# Nanobody variants against the FliG C-terminal domain

The target was a flagellar motor switch protein FliG C-terminal domain-containing protein from Escherichia coli.

Target sequence: MILDQMRERDEEVLGQIQDEMYDFFILSRQNEEVRRRLLDEVPMEDWAVALKGTEALLRRSIYAVMPKRQAQQLEAITARLGPVPVSRIEQIRREIMGIARELEEAGEIQLQLFAERTAE

Starting nanobody, numbered sequentially: EVQLVESGGGLVQPGGSLRLSCAASGFTISDYIMSWVRQAPGKGLEWIGRIYRSGVTIYNPSLKSLVTISRDNSKNTLYLQMNSLRAEDTATYYCATTRFWNDRWTFGYWGQGTTVTVSS

Here is the predicted structure of the unmutated complex.
């Protein structure tokens, strides 16, 4: 079994967290249906916290499945959010991935946990 | 004021059915993940199931064939339908708001409970 230990001293908030199959940053690899389903289950306030300090790719992939009104709501929440402790960001990210794992185990979604190799 | 009030408990014979209600006030029930839990006399809490914001239900596998959770958003009320009741289903039944926190499902607001006694 491969240890999924985080690299010491790596910045966990910036997506350099670990090789875990259920890492928050795999959401950028999920299809539109999965991303939309998770948006329906988690409040926009929690999404605003979870997305703090993320790379643009992940942020765009989440915004890409939002109706305009929902995206405006998220931006407004984000604008008033202010600084958030890293520990709270990590807790919210784990909450989102815990929901995703439970929904997959129940057969409601199918997560792509492994990046598929592509040829140019 | 946030309040959850369970009702519908009582004495029921083995093999019978019962529907419990959980009326919420002070918040909109469909904004939360909601759970039913129970506690038999002298035992710990046992999770029955939860209903997600979208309406998706997830059940304790040992109870899945016996229970159904539903929600009526127009009445701000959560329901637990129980069938084929047995003496071991004697317990106090609670509804609660639920979140995934610190790698486990935790409970926020609780009701006072409604007691179900299954006895000949």
């Amino acid at each position: 079994m491969i240890l999924d230990q985080m690299r010491e001293r790596d910045e966990e908030v910036l997506g350099q967290i670990q090789d875990e199959m259920y890492d928050f940053f795999i959401l950028s690899r999920q299809n539109e249906e999965v991303r939309r389903r998770l948006l329906d289950e988690v409040p926009m306030e929690d999404w605003a916290v979870a997305l703090k300090g993320t790379e643009a790719l992940l942020r765009r992939s989440i915004y890409a499945v939002m109706p305009k009104r929902q995206a405006q709501q998220l931006e407004a929440i984000t604008a008033r959010l202010g600084p958030v402790p890293v520990s709270r960001i990590e807790q919210i990210r784990r909450e989102i991935m815990g929901i995703a794992r439970e929904l997959e185990e129940a057969g409601e979604i199918q997560l792509q946990l492994f990046a598929e190799r592509t040829a140019e | 004021e946030v309040q959850l009030v369970e009702s519908g408990g009582g004495l029921v014979q083995p093999g019978g059915s019962l529907r419990l209600s959980c009326a919420a006030s002070g918040f909109t029930i469909s904004d939360y993940i909601m759970s039913w839990v129970r506690q038999a006399p002298g035992k710990g809490l046992e999770w029955i199931g939860r209903i997600y914001r979208s309406g998706v239900t997830i059940y304790n596998p040992s109870l899945k064939s016996l229970v159904t959770i539903s929600r009526d958003n127009s009445k701000n009320t959560l329901y637990l339908q129980m069938n084929s009741l047995r003496a071991e289903d004697t317990a106090t039944y609670y509804c609660a708001t639920t979140r995934f926190w610190n790698d486990r499902w935790t409970f926020g607001y609780w009701g006072q409970g409604t007691t179900v006694t299954v006895s000949s």

All structures and outcomes here were computed rather than measured.

## 1. Tyr52Asn

Tyr52Asn was expected to strengthen the complex. In CDR2, tyrosine had rested against target Glu41, Ile99 and Leu103 and hydrogen-bonded to Glu102. With asparagine the binder adopted a different pose, contacting target Asp40 and Glu41 and hydrogen-bonding to the latter. The short amide probably suited this acidic pair. This variant became the current lead.

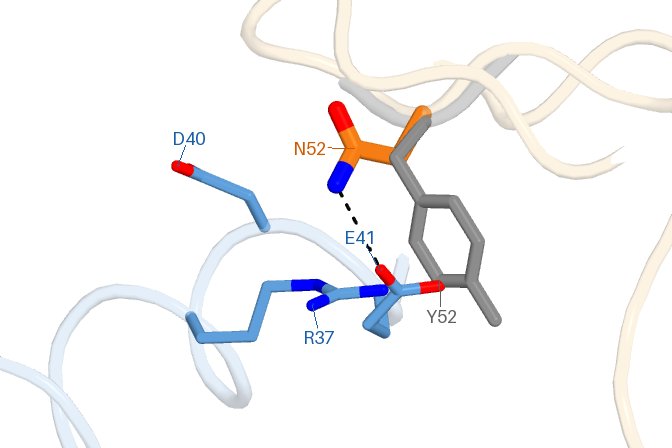
Tyr52Asn near target Arg37, Asp40 and Glu41, with the old binder overlaid on the new pose (old side chain gray, new orange, target blue). In every panel, a dashed line is a polar contact in that particular model; the discussion ignores those that don't recur across predictions.

## 2. Val56Ile

The Val56Ile variant was predicted to perform on par with the current lead. Valine in CDR2 had only grazed target Arg37, whereas the larger isoleucine lay against it. The added contact brought no evident benefit, and valine stayed.

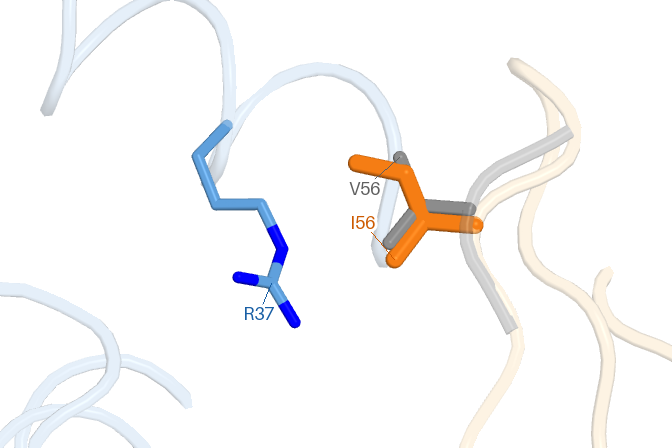
Val56Ile beside target Arg37.

## 3. Trp105Tyr

Once Trp105Tyr was made, the modelled binder gripped far more loosely than the current lead. The CDR3 tryptophan had covered target Ile99 and hydrogen-bonded to Glu102, and the variant could not be placed reliably. Tyrosine's smaller ring may have been unable to serve both roles.

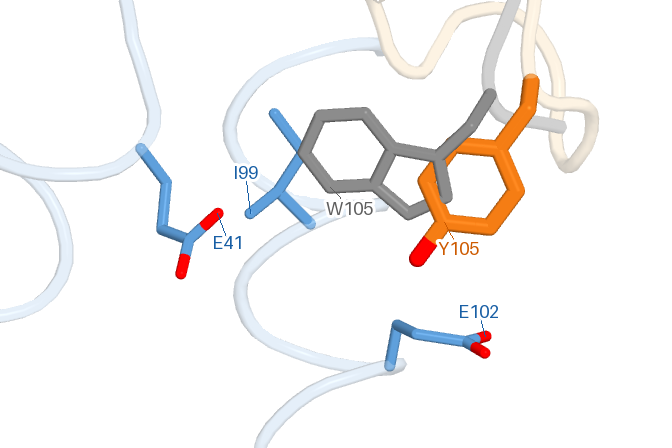
Trp105Tyr with target Glu41, Ile99 and Glu102.

## 4. Ile33Val

The predicted complex bearing Ile33Val was tighter than that of the current lead. Isoleucine in CDR1 had touched target Glu41, Val42 and Pro43, while valine kept only Glu41. Elsewhere, binder Tyr32 reached target Pro43 and binder Arg99 gained a salt bridge to target Glu95, although binder Asn102 lost its backbone hydrogen bond to that glutamate. Trimming one carbon may have let neighbouring residues settle better. Val33 was carried forward.

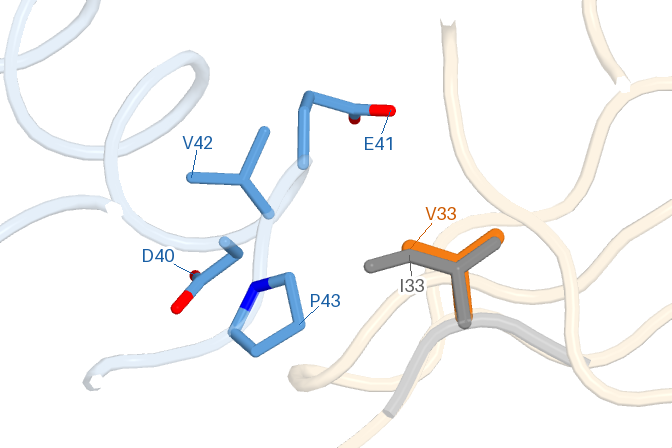
Ile33Val with target Glu41, Val42 and Pro43.

## 5. Trp101Phe

After Trp101Phe, the binder showed a loss in predicted affinity relative to the current lead. The CDR3 tryptophan had lain against Gln91 and Glu95 on a target helix. Phenylalanine only brushed them, probably because its ring had less reach.

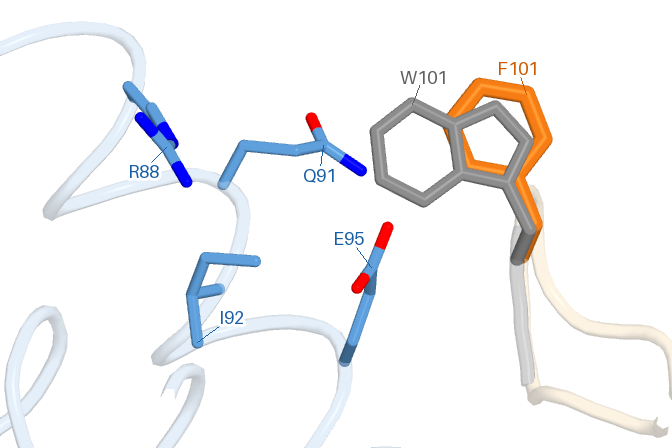
Trp101Phe with target Gln91 and Glu95.

## 6. Asn52Tyr

With Asn52Tyr, predicted binding fell sharply. Asparagine had contacted target Asp40 and hydrogen-bonded to Glu41, but restoring tyrosine, now alongside binder Val33, gave no dependable pose. The ring was probably too bulky for the current lead's arrangement.

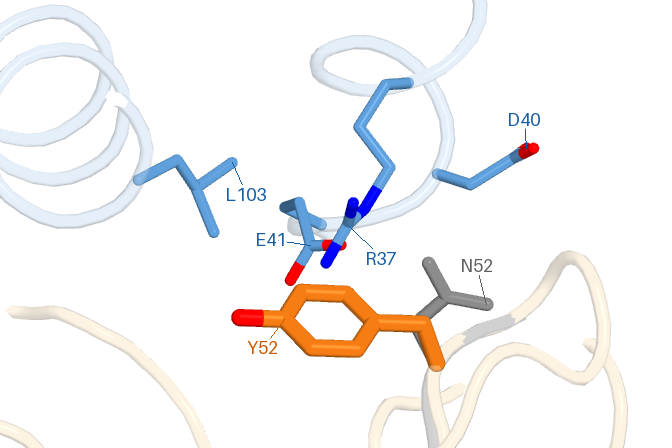
Asn52Tyr overlaid on the earlier pose, near target Asp40 and Glu41.

## 7. Trp105Pro

Trp105Pro was expected to weaken the complex greatly, and its binding position was uncertain. Proline offered neither a broad ring for target Ile99 nor a hydrogen-bond donor for Glu102, and it may also have distorted CDR3.

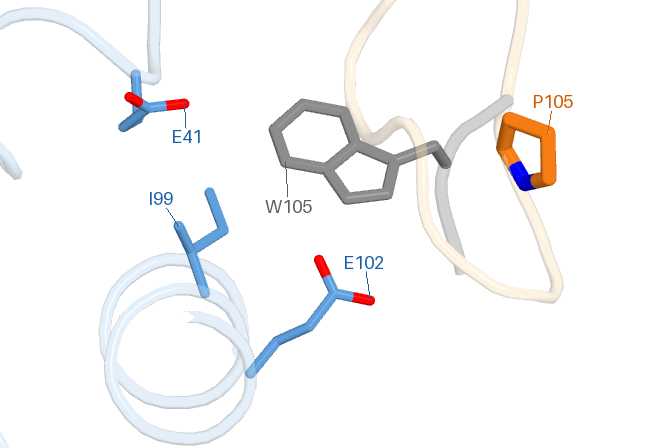
Trp105Pro overlaid on the earlier pose, near target Ile99 and Glu102.

## 8. Val33Ala

In the predictions, the Val33Ala variant performed far worse than the current lead. Valine had leaned on target Glu41, whereas alanine made no consistent target contact. A lone methyl group was apparently too little to fill this space.

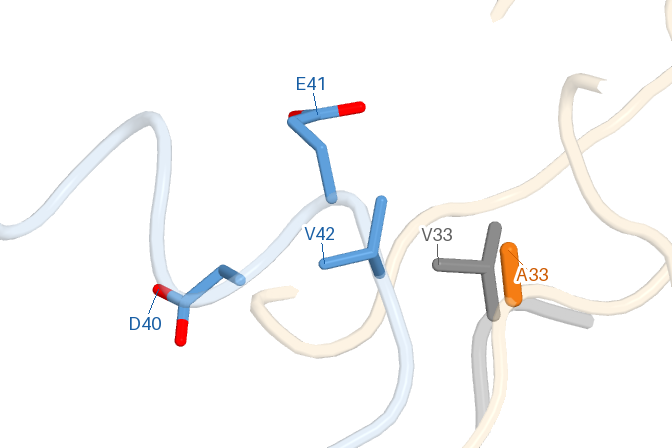
Val33Ala with target Asp40, Glu41 and Val42.

## 9. Asp31Ser and Val56Tyr

Once Asp31Ser and Val56Tyr were made, the binder's predicted grip was looser than the current lead's. In CDR1, serine skimmed target Pro43 and Gln73 as aspartate had. Tyrosine made fuller contact with target Arg37 and added a hydrogen bond to Glu108, but binder Tyr32 lost its contact with target Pro43. That loss may have outweighed the gains, though neither substitution was tested alone.

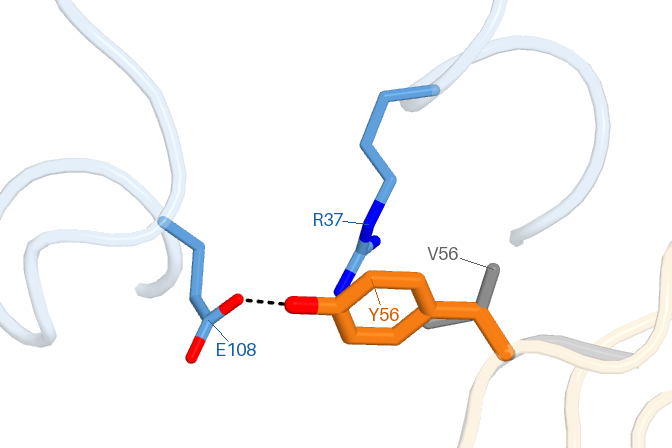
Val56Tyr with target Arg37 and Glu108.

## 10. Val33Asn

The modelled complex bearing Val33Asn was far looser than that of the current lead. Valine had sat against target Glu41, while asparagine yielded no trustworthy pose. A polar amide was probably a poor replacement for compact, nonpolar packing.

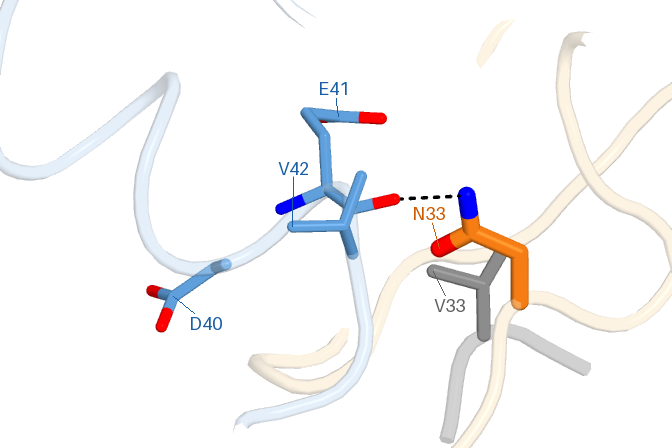
Val33Asn with target Asp40, Glu41 and Val42.

## 11. Asn52Tyr and Val56Ile

After Asn52Tyr and Val56Ile, predicted affinity lay far below the current lead's. The pose shifted, with tyrosine returning to target Glu41, Ile99, Glu102 and Leu103, and isoleucine meeting Leu103 and Glu108 instead of Arg37. Binder Arg53 gained contacts with target Glu41 and Pro43 but lost its hydrogen bond to the Leu39 backbone. Binder Tyr32 and Val33 also lost their packing. Since Val56Ile alone had been neutral earlier and Asn52Tyr alone very harmful, tyrosine was the likelier cause.

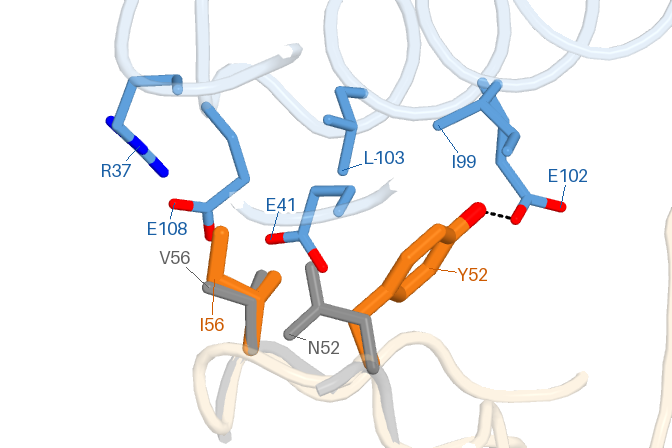
Asn52Tyr and Val56Ile near target Glu41, Glu102, Leu103 and Glu108, with the old binder overlaid on the new pose.

## 12. Val33Thr and Arg99Thr

With Val33Thr and Arg99Thr, computed binding dropped steeply, and no reliable pose emerged. One threonine put a hydroxyl where valine had met target Glu41. The other removed the CDR3 charge that had formed salt bridges with target Asp46 and Glu95. Either could have been responsible.

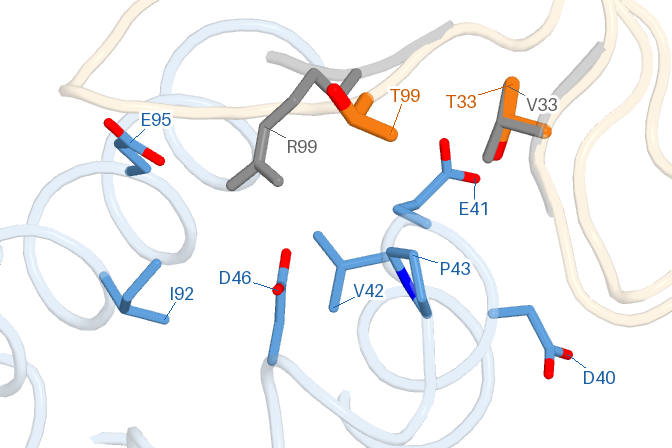
Val33Thr and Arg99Thr overlaid on the earlier pose, near target Glu41, Asp46 and Glu95.

## 13. Phe100Tyr and Trp101Phe

Phe100Tyr with Trp101Phe was expected to leave the complex about as stable as before. In CDR3, Tyr100 kept phenylalanine's contacts with target Glu95, Gly98 and Ile99, while binder Phe101 again only grazed target Gln91 and Glu95. Comparison with variant 5 suggested that tyrosine offset this loss, though the contacts did not show how. The pair was not kept.

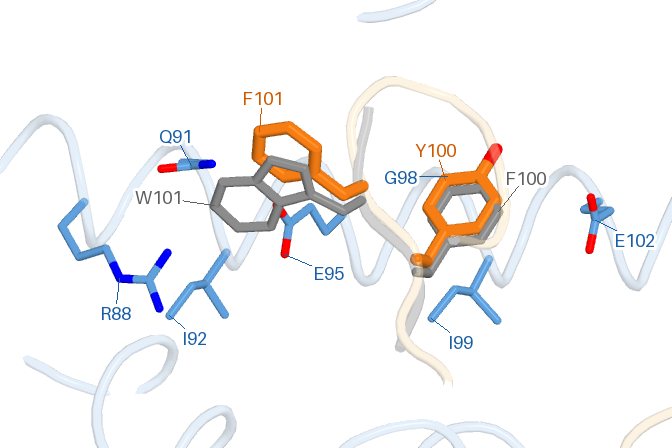
Phe100Tyr and Trp101Phe with target Gln91, Glu95, Gly98 and Ile99.

## 14. Arg99Gln

The Arg99Gln variant was predicted to perform far worse than the current lead and could not be placed with confidence. Arginine had bridged target Asp46 and Glu95, despite the like charge of target Arg88 nearby. Neutral glutamine could not form those salt bridges, which probably explained the loss.

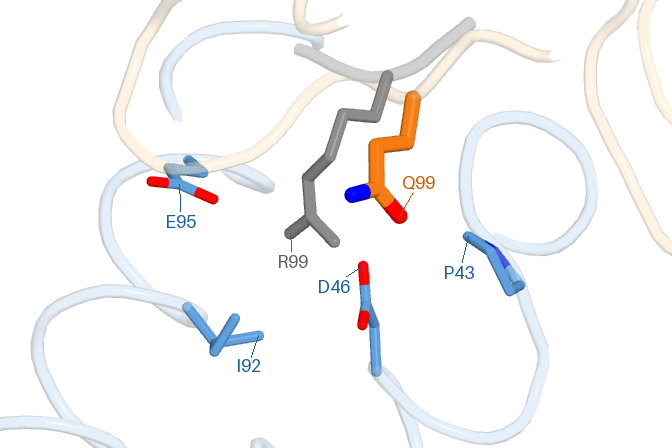
Arg99Gln overlaid on the earlier pose, near target Asp46 and Glu95.

## 15. Ile29Phe and Phe100Tyr

Once Ile29Phe and Phe100Tyr were made, the modelled binder gripped more tightly than the current lead. CDR1 position 29 had no consistent target contact before or after, and position 100 stayed against target Glu95, Gly98 and Ile99. Binder Asp31 gained packing against target Pro43 and a hydrogen bond to the Met44 backbone, while binder Arg53 lost contact with that methionine. CDR1 may have settled differently, but neither substitution could be credited alone. Both were carried forward.

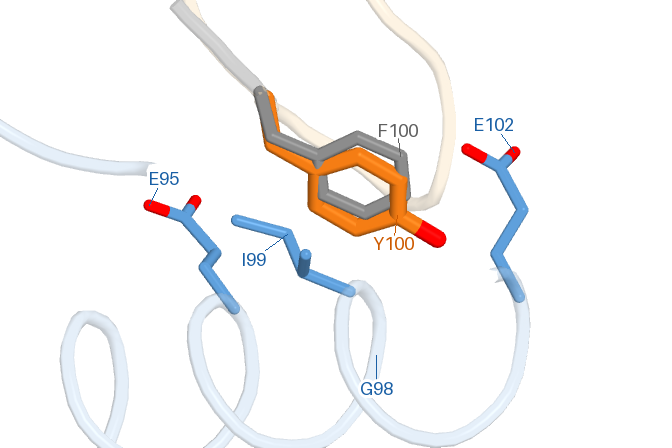
Phe100Tyr with target Glu95, Gly98 and Ile99.

## 16. Arg53Gly and Trp101Tyr

The predicted complex bearing Arg53Gly and Trp101Tyr was far looser than that of the current lead. The CDR2 arginine had hydrogen-bonded to the backbones of target Leu39, Asp40 and Val42 and formed a salt bridge with Asp40. Glycine scarcely reached that aspartate, and tyrosine only brushed target Gln91 and Glu95, where tryptophan had packed. Losing the arginine network plausibly mattered, although the two effects were not separated.

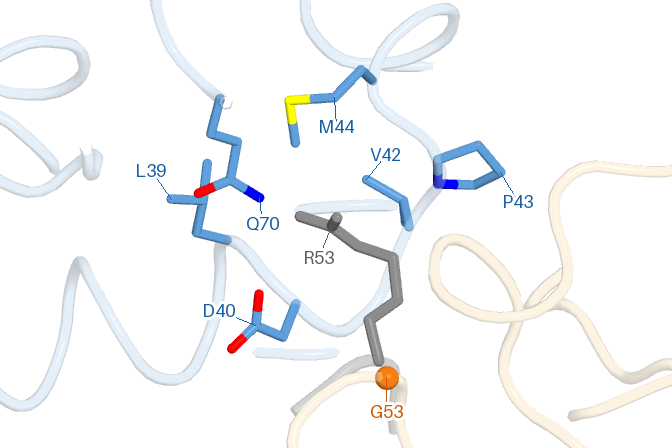
Arg53Gly with target Leu39, Asp40 and Val42.

## 17. Trp101Phe

After Trp101Phe, the binder roughly matched the current lead in predicted affinity. Phenylalanine lost target Gln91 and only skimmed Glu95, so the contacts did not explain why it fared better than in variant 5. Binder Phe29 and Tyr100 may have made the larger ring less necessary. Tryptophan stayed.

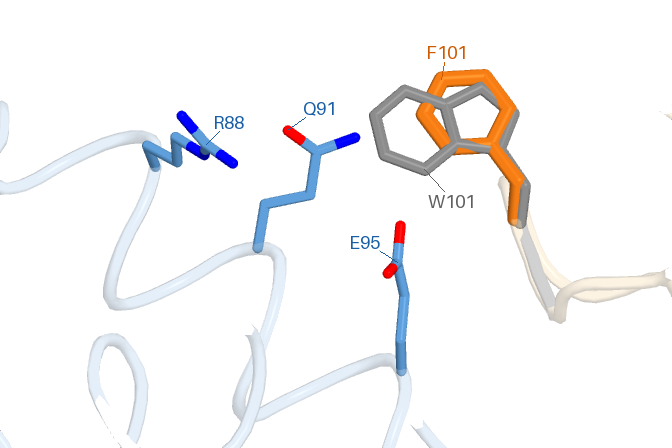
Trp101Phe with target Arg88, Gln91 and Glu95.

## What the predictions favored

The best design was variant 15, predicted to bind far better than the start. It carried Ile29Phe, Ile33Val, Tyr52Asn and Phe100Tyr.

Final sequence: EVQLVESGGGLVQPGGSLRLSCAASGFTFSDYVMSWVRQAPGKGLEWIGRINRSGVTIYNPSLKSLVTISRDNSKNTLYLQMNSLRAEDTATYYCATTRYWNDRWTFGYWGQGTTVTVSS

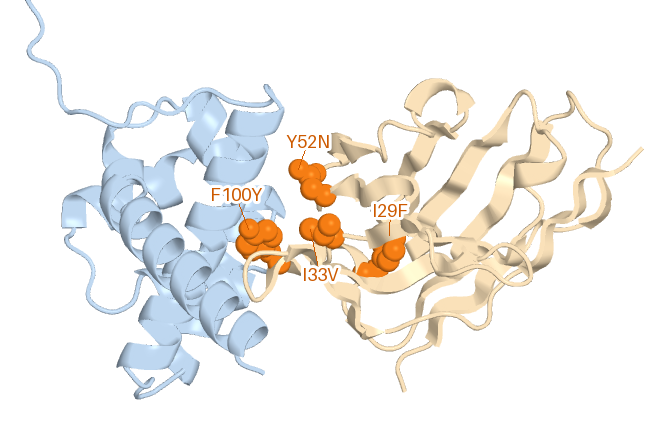
The final complex, with the target pale blue, the binder pale orange and substituted side chains as orange spheres.

The predictions favored positive charges and hydrogen-bond donors against this acidic surface. Binder Asn52, Arg53 and Ser54 engaged the target's Asp40 and Glu41 patch, binder Arg99 bridged target Asp46 and Glu95, and binder Arg50 paired with target Glu102. Along the target helix from Gln91 to Glu102, they favored CDR3 aromatics: tryptophan at 105, tyrosine at 100 (together with Phe29 in CDR1), and tryptophan at 101, where phenylalanine was tolerated only alongside Tyr100.

Binder position 33 did best with compact, nonpolar valine, and extra bulk at 56 brought no evident gain. The changes to avoid were tyrosine at 52, alanine or asparagine at 33, a neutral residue at 99, a smaller residue at 105 and, probably, removal of Arg53.